Designing a minibinder for a Gp6-like head-tail connector protein

A methionine at the very start of the target chain is the most distinctive residue of this site: it lies in a loop, yet several binder side chains gather around it. The target is the Gp6-like head-tail connector protein from Intestinimonas, and the binder is a helical minibinder of 64 residues. All structures and binding changes described here are computed predictions, not experimental observations.

Target sequence: MKLSEILVSDVAEYVREEGDEPLLPHILDAARRYVLDYTGLSAEEADGHADLSIAALAVCADLYDRRTTAITGTIIAENPVVAQILGAHAVNLL

Starting binder: RRGLFRKAIKYAEKILEKKEEYGLSSEDFSEMVSIIFEFLENGGSEEEAFAFLDDLIEEFLKKQ

Co-folded model of the target and the binder:
Amino acid sequence: MKLSEILVSDVAEYVREEGDEPLLPHILDAARRYVLDYTGLSAEEADGHADLSIAALAVCADLYDRRTTAITGTIIAENPVVAQILGAHAVNLL
Amino acid sequence: RRGLFRKAIKYAEKILEKKEEYGLSSEDFSEMVSIIFEFLENGGSEEEAFAFLDDLIEEFLKKQ
Repeated sequence: MKLSEILVSDVAEYVREEGDEPLLPHILDAARRYVLDYTGLSAEEADGHADLSIAALAVCADLYDRRTTAITGTIIAENPVVAQILGAHAVNLL
Repeated sequence: RRGLFRKAIKYAEKILEKKEEYGLSSEDFSEMVSIIFEFLENGGSEEEAFAFLDDLIEEFLKKQ
């Protein structure tokens, strides 16, 4: 599945949100932007890597737990799978 | 599509364990995760994914 093809319903199902949560579309948007900013990939380049969609969903779950769209950067420290996926694609290394 | 991401994250965790156990590269990890995720997305069973993971790991180890 491509990063751009993730649905708000995928996020709702993953976090077990049963009602209408108006923050979910914004959470998904914030998660996509985080993945793109972290990796340095364009949206089209990121769509070529299906594992980035897994990372985005994990970011969505973190934002949902905090009920925010503000990313704090702790997801990398607390989720080794997200850290490894995003690190594998990061193009801006020193 | 129901439960896809839960299955995908579960297998990504397993692949990370194998990456660390066998010393696989980050690039190999990313590729294996993508392959397993697409397999599950296309209707692959978890039983088949588990067996498929073992075959994938062996294949990537042969490339070292």

At the start, binder helix 1 runs from the target's D10 and Y14, past I54, to V81 and Q84. Helix 2 lies against the target's M1, A50, D51 and the stretch from Q84 to H89. Each mutant is made from the baseline, meaning the best binder so far, and compared with it.

1. With L to Q at position 16 and S to N at position 34, predicted engagement with the target fades. L16, in helix 1, covers the target's P80, V81 and Q84, whereas glutamine reaches only Q84. In helix 2, N34 keeps the hydrogen bond to the backbone of target D51 but loses the one to its side chain. Either the lost nonpolar packing or the lost bond could be responsible.

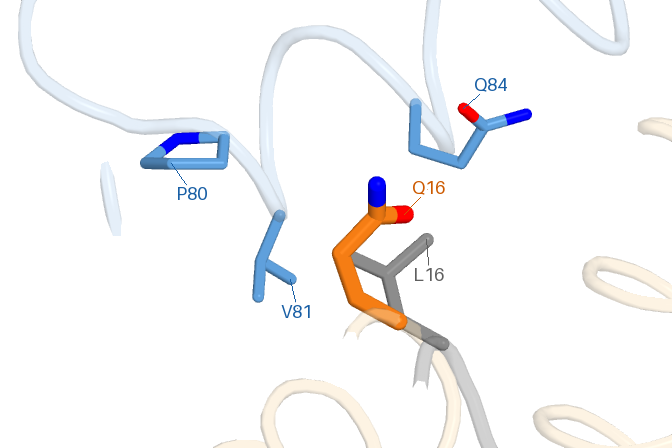
L to Q at position 16, with the old side chain in gray, the new one in orange, and target P80, V81 and Q84 in blue. Each close-up shows one of several predicted models, with close polar atoms joined by dashes; the description keeps to bonds found in a majority of the models.

2. Against the baseline, I to V at position 9 with S to M at position 26 is predicted to leave binding about the same. The shorter valine still touches target Y14 but lets go of I54. Methionine exchanges a hydrogen bond to target Q84 for packing along Q84, G87 and A88. The effects may both be small, or they may cancel.

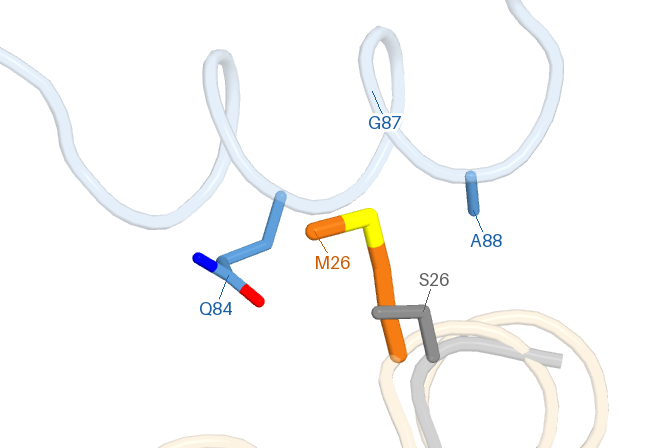
S to M at position 26, beside target Q84, G87 and A88.

3. Following I to M at position 36, the modelled complex shows improved binding. Neither side chain at this helix 2 position makes lasting contact with the target. Elsewhere, binder R1 gains packing against target D10, and binder F37 loses target S53. These shifts do not clearly explain the gain, which may arise within the binder itself. M36 joins the baseline.

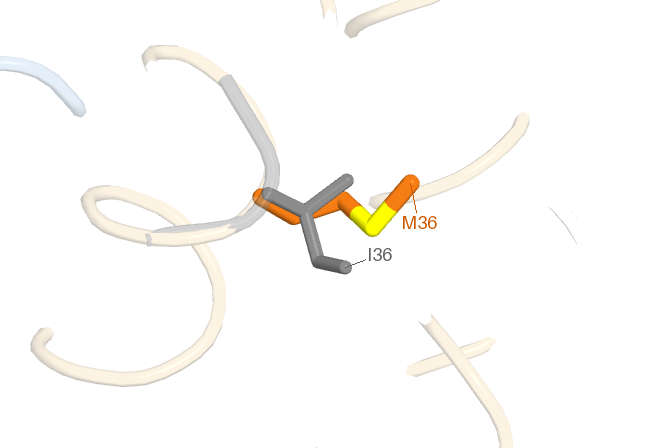
I to M at position 36, with no target residue near enough to draw.

4. If you change A to W at position 8, predicted binding goes down sharply. A8, in helix 1, rests against target I54. Tryptophan reaches the target's M1 and L57 as well, but binder R1 loses its packing against target M1, L7 and D10. The large ring probably crowds a space suited to a methyl group, so a side chain that touches more need not fit better.

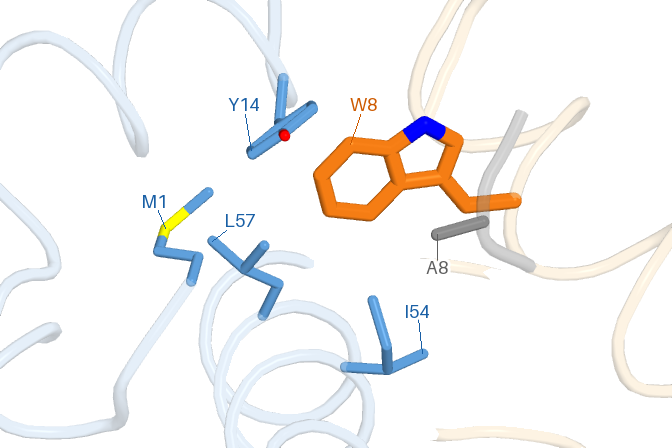
A to W at position 8, among target M1, Y14, I54 and L57.

5. Once A to S at position 8 and S to G at position 30 are made, the predicted interaction is undermined. S8 still meets target I54, though it brings a hydroxyl to a nonpolar neighbour. G30 gives up the hydrogen bonds to target D51 and H89, and glycine also tends to destabilize helices. Both substitutions could contribute.

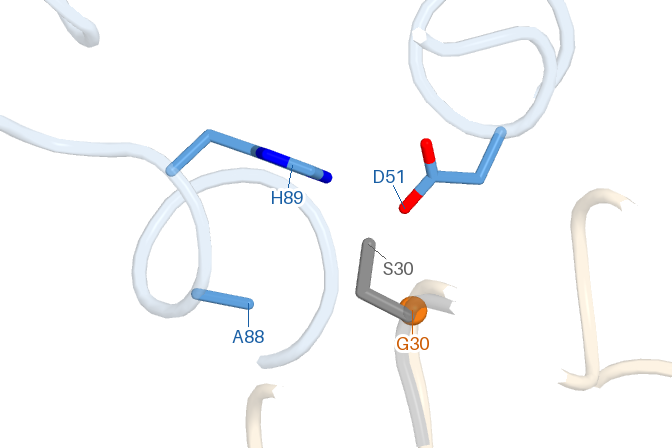
S to G at position 30, near target D51, A88 and H89.

6. With L to R at position 16 and F to Y at position 37, computed engagement fades markedly. Binder R16 still lies against target P80, V81 and Q84, and Y37 against target M1, A50 and I54. Elsewhere, binder R1 and F5 lose some packing. The substituted residues keep their partners, so the cost may come from placing a charge or a hydroxyl on largely nonpolar surfaces.

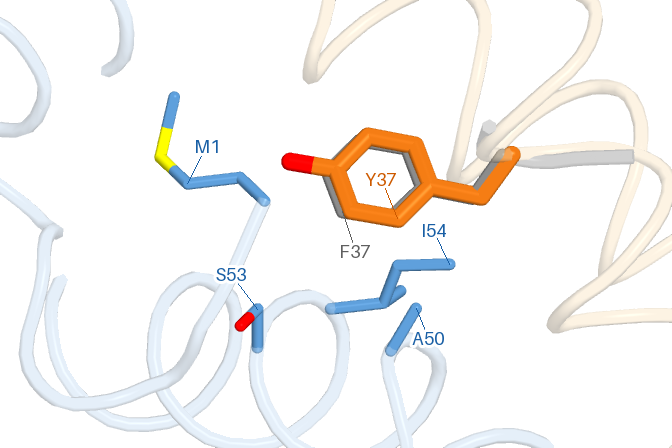
F to Y at position 37, with target M1, A50, S53 and I54.

7. Against the baseline, A to E at position 8 with E to K at position 13 is predicted to make a far poorer binder. In the baseline, these helix 1 positions touch target I54 and V81, respectively. The mutant cannot be placed reliably on the target, so its contacts are unknown. Burying a carboxylate beside I54 is a plausible cause, but only a conjecture.

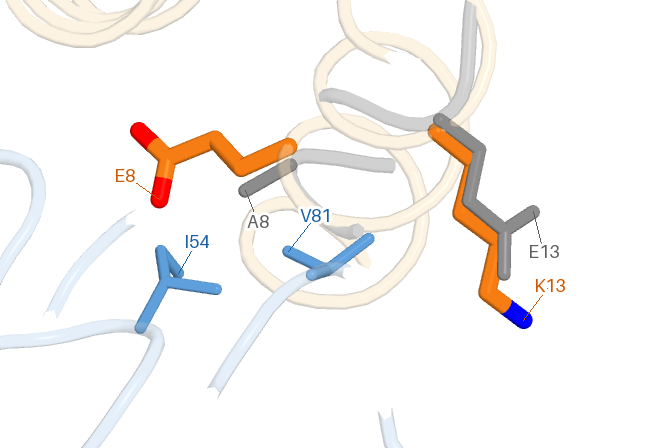
A to E at position 8 and E to K at position 13, with target I54 and V81.

8. Following I to F at position 9 and F to M at position 37, the complex shows improved binding in the prediction. Where I9 touches only target I54, F9 also reaches A58, N79 and V81. M37 keeps the old ring's partners, target M1, A50 and I54, while binder F5 loses touch with I54. Fuller packing around F9 is an attractive explanation, although neither substitution is tested alone. Both join M36 in the baseline.

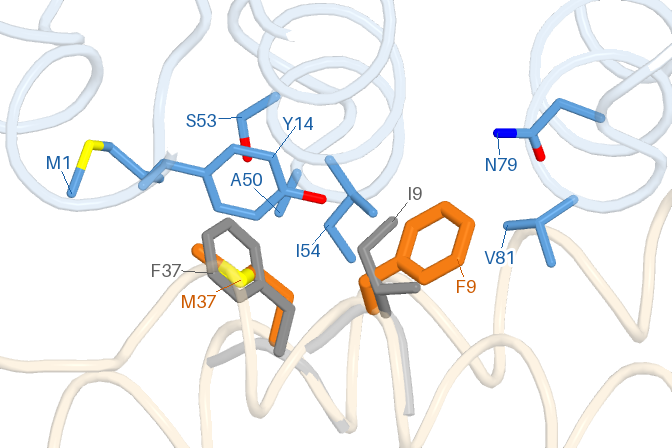
I to F at position 9 and F to M at position 37, among target M1, Y14, A50, I54, N79 and V81.

9. If you change R to G at position 1 and F to K at position 5, expected binding falls steeply. Glycine loses R1's salt bridge to target D10, its hydrogen bond to the backbone of target E5, and its packing against M1 and L7. K5 forms its own salt bridge with D10 but no longer touches target S53. The new charge pair apparently cannot make up for removing both the arginine and the aromatic ring.

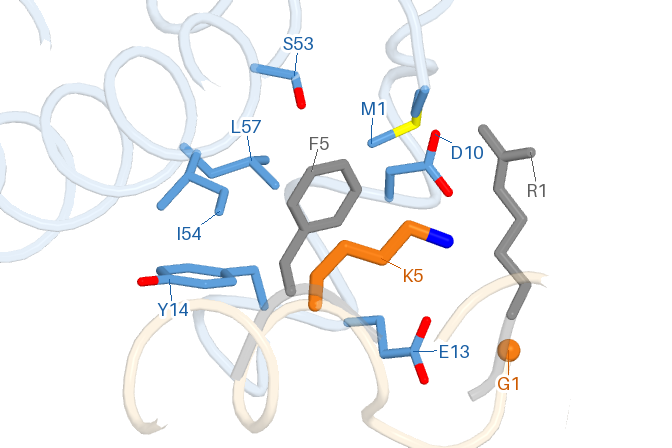
R to G at position 1 and F to K at position 5, with target M1, D10, E13, Y14 and L57.

10. Once F to H at position 9 and M to L at position 37 are made, the modelled interaction is weakened. Histidine forms a hydrogen bond to target N79 but loses A58, and the branched leucine no longer reaches target M1. The lost nonpolar packing seems to outweigh the added polar contact.

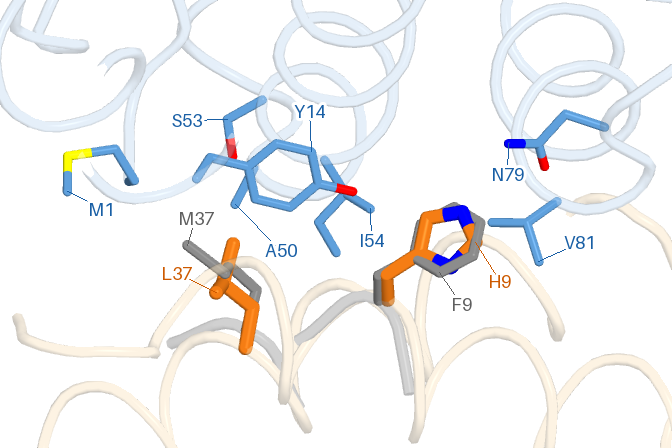
F to H at position 9 and M to L at position 37, with target M1, A50, I54, N79 and V81.

11. With R to Y at position 6 and E to S at position 38, engagement is predicted to fade. Tyrosine keeps contact with target Y14 and replaces a like-charge approach to target R16 with a hydrogen bond. However, it loses the salt bridge, backbone hydrogen bond and packing with target E13. S38 gives up only a glancing contact with target A50, so the loss at E13 is the likelier cause.

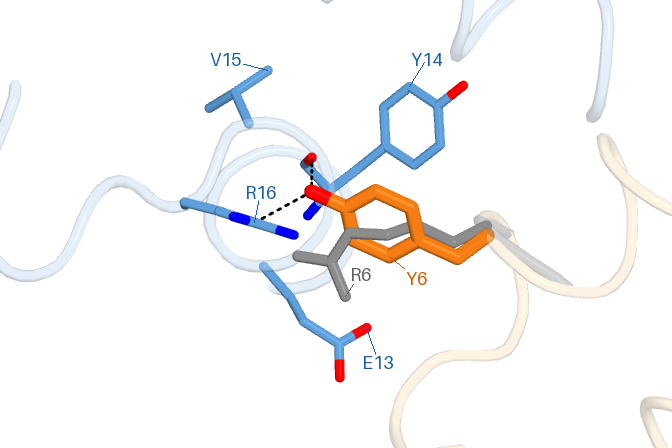
R to Y at position 6, beside target E13, Y14, V15 and R16.

12. Against the baseline, E to Q at position 27 with E to N at position 38 is predicted to leave binding essentially unchanged. Position 27 has no stable target contact before or after, and N38 only grazes target M1 and A50. These negative charges on helix 2 appear dispensable.

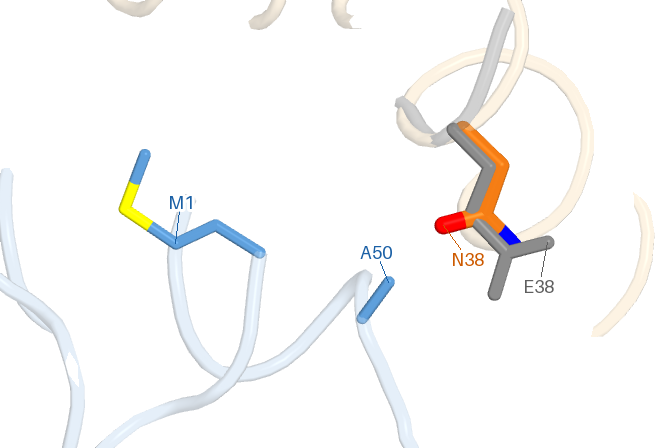
E to N at position 38, near target M1 and A50.

13. Following S to K at position 26 and E to Q at position 27, the computed complex shows about the same binding. S26 touches only target A88, while lysine extends along Q84 and G87 too. Q27 merely brushes A88. The added contact may be too exposed to contribute much.

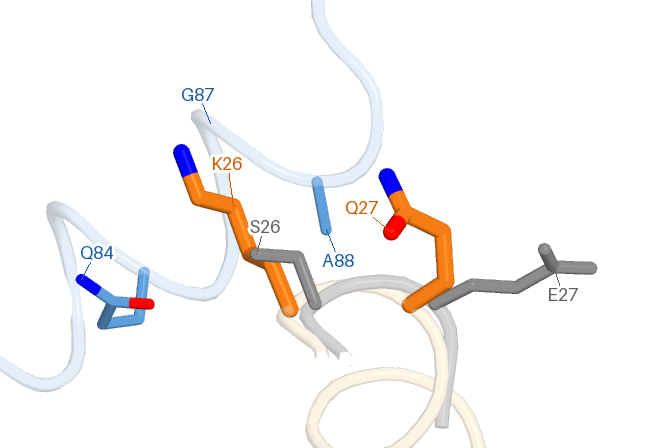
S to K at position 26 and E to Q at position 27, with target Q84, G87 and A88.

14. If you change E to D at position 41, predicted binding goes down. Both helix 2 side chains touch target M1 and form a hydrogen bond to its backbone. Binder R1 loses packing against target D10, but that happens without penalty in mutant 12. The contacts leave the result unexplained, though the shorter aspartate may reach M1 with poorer geometry.

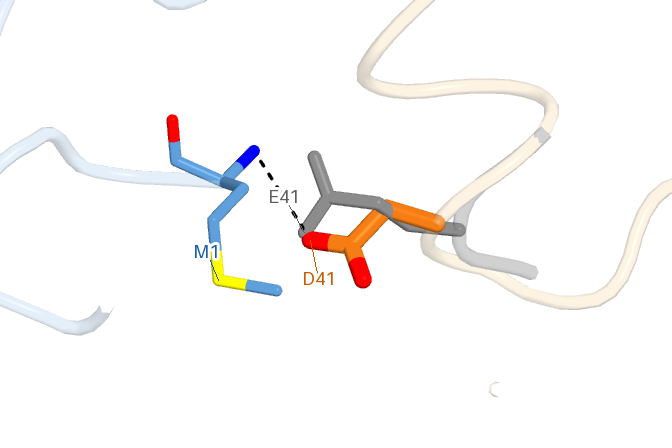
E to D at position 41, beside target M1.

15. Once S to K at position 26 is made alone, the predicted interaction is preserved at about the baseline level. Lysine again adds target Q84 and G87 to the contact with A88. This suggests that Q27 hides no benefit of K26 in mutant 13.

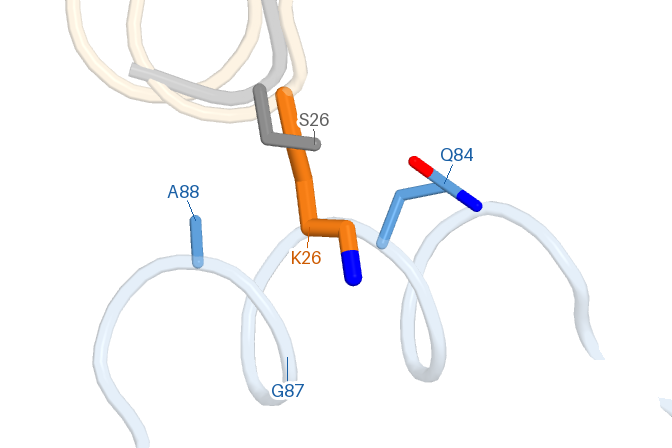
S to K at position 26, alongside target Q84, G87 and A88.

16. With Y to F at position 11, modelled engagement remains steady. Neither ring at this helix 1 position holds a contact with the target, so the hydroxyl appears to matter little for binding.

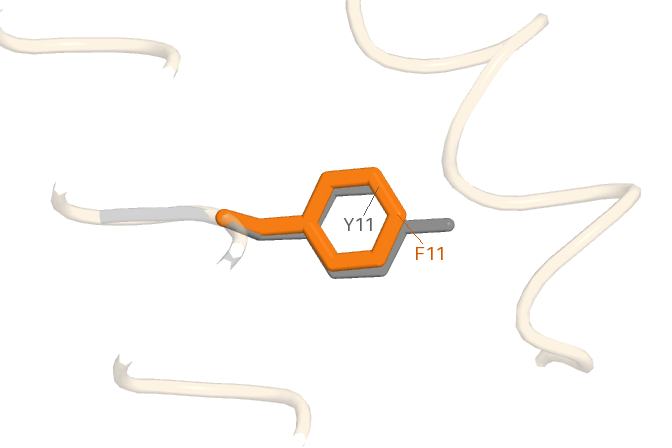
Y to F at position 11, with no target residue close enough to show.

17. Against the baseline, F to Y at position 9 with F to L at position 29 is predicted to give a much poorer binder. Y9 retains target I54, A58 and V81 and forms a hydrogen bond to N79. L29, in helix 2, keeps target Q84 but loses I85. The cost could lie in accommodating the hydroxyl, in uncovering I85, or in both. As in mutant 10, a bond to N79 does not rescue the pair.

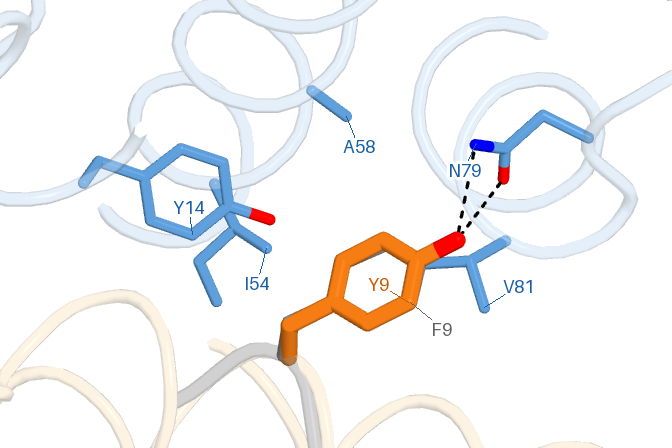
F to Y at position 9, among target Y14, I54, A58, N79 and V81.

18. Following S to K at position 26 and F to L at position 52, predicted binding is about unchanged. K26 makes its familiar contacts with target Q84, G87 and A88. Position 52 lies in helix 3, where neither side chain steadily engages the target.

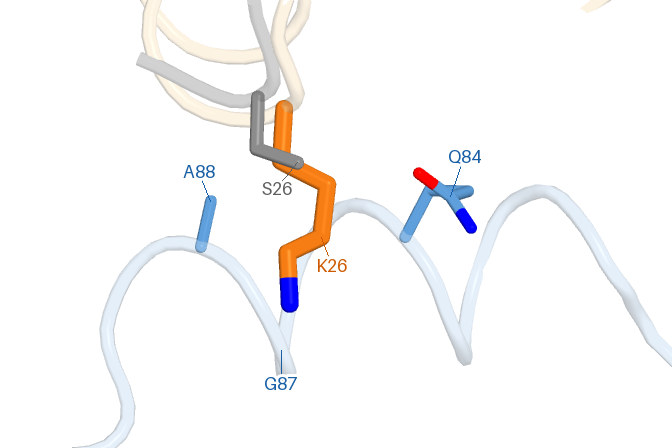
S to K at position 26, next to target Q84, G87 and A88.

19. If you change E to N at position 38 alone, expected binding stays put. E38 skims target A50, and asparagine skims M1 as well. Binder S34 gains a hydrogen bond to the backbone of A50, with no evident benefit.

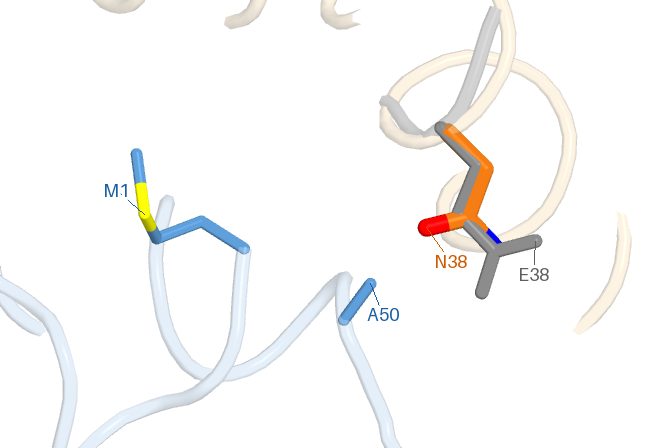
E to N at position 38, with target M1 and A50.

The best design is mutant 8, which carries I to F at position 9, I to M at position 36 and F to M at position 37. It is predicted to bind far better than the starting binder, and its interface is modelled with confidence.

Final binder: RRGLFRKAFKYAEKILEKKEEYGLSSEDFSEMVSIMMEFLENGGSEEEAFAFLDDLIEEFLKKQ

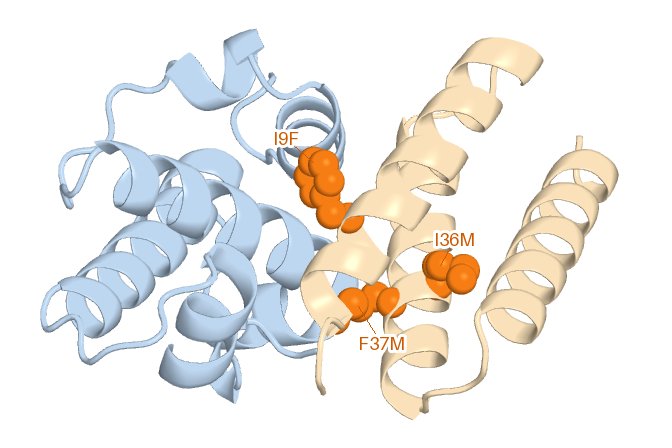
The whole final complex, with the target in pale blue, the binder in pale orange, and side chains that differ from the start as orange spheres.

The predictions favor a closely fitted nonpolar centre around target I54. On helix 1, this means a small alanine at position 8, phenylalanines at 5 and 9, and leucine at 16 against target P80 and V81. On helix 2, it means phenylalanine at 29 against target I85 and a flexible methionine at 37 reaching target M1. Methionine is also favored at 36, despite having no steady target contact.

Around that centre, the predictions favor keeping the polar contacts: binder R1 and R6 with target D10 and E13, binder S30 with target D51 and H89, binder S34 with D51, and the full length of binder E41 at the backbone of target M1. Many of these preferences rest on paired substitutions, so those isolated at positions 8, 36 and 41 are the firmest. Binder positions 11, 26, 27, 38 and 52 accept some change without predicted gain. The changes to avoid are bulk at position 8, charged or polar groups in the nonpolar centre, and substitutions that remove the surrounding salt bridges or the hydrogen bonds to target D51.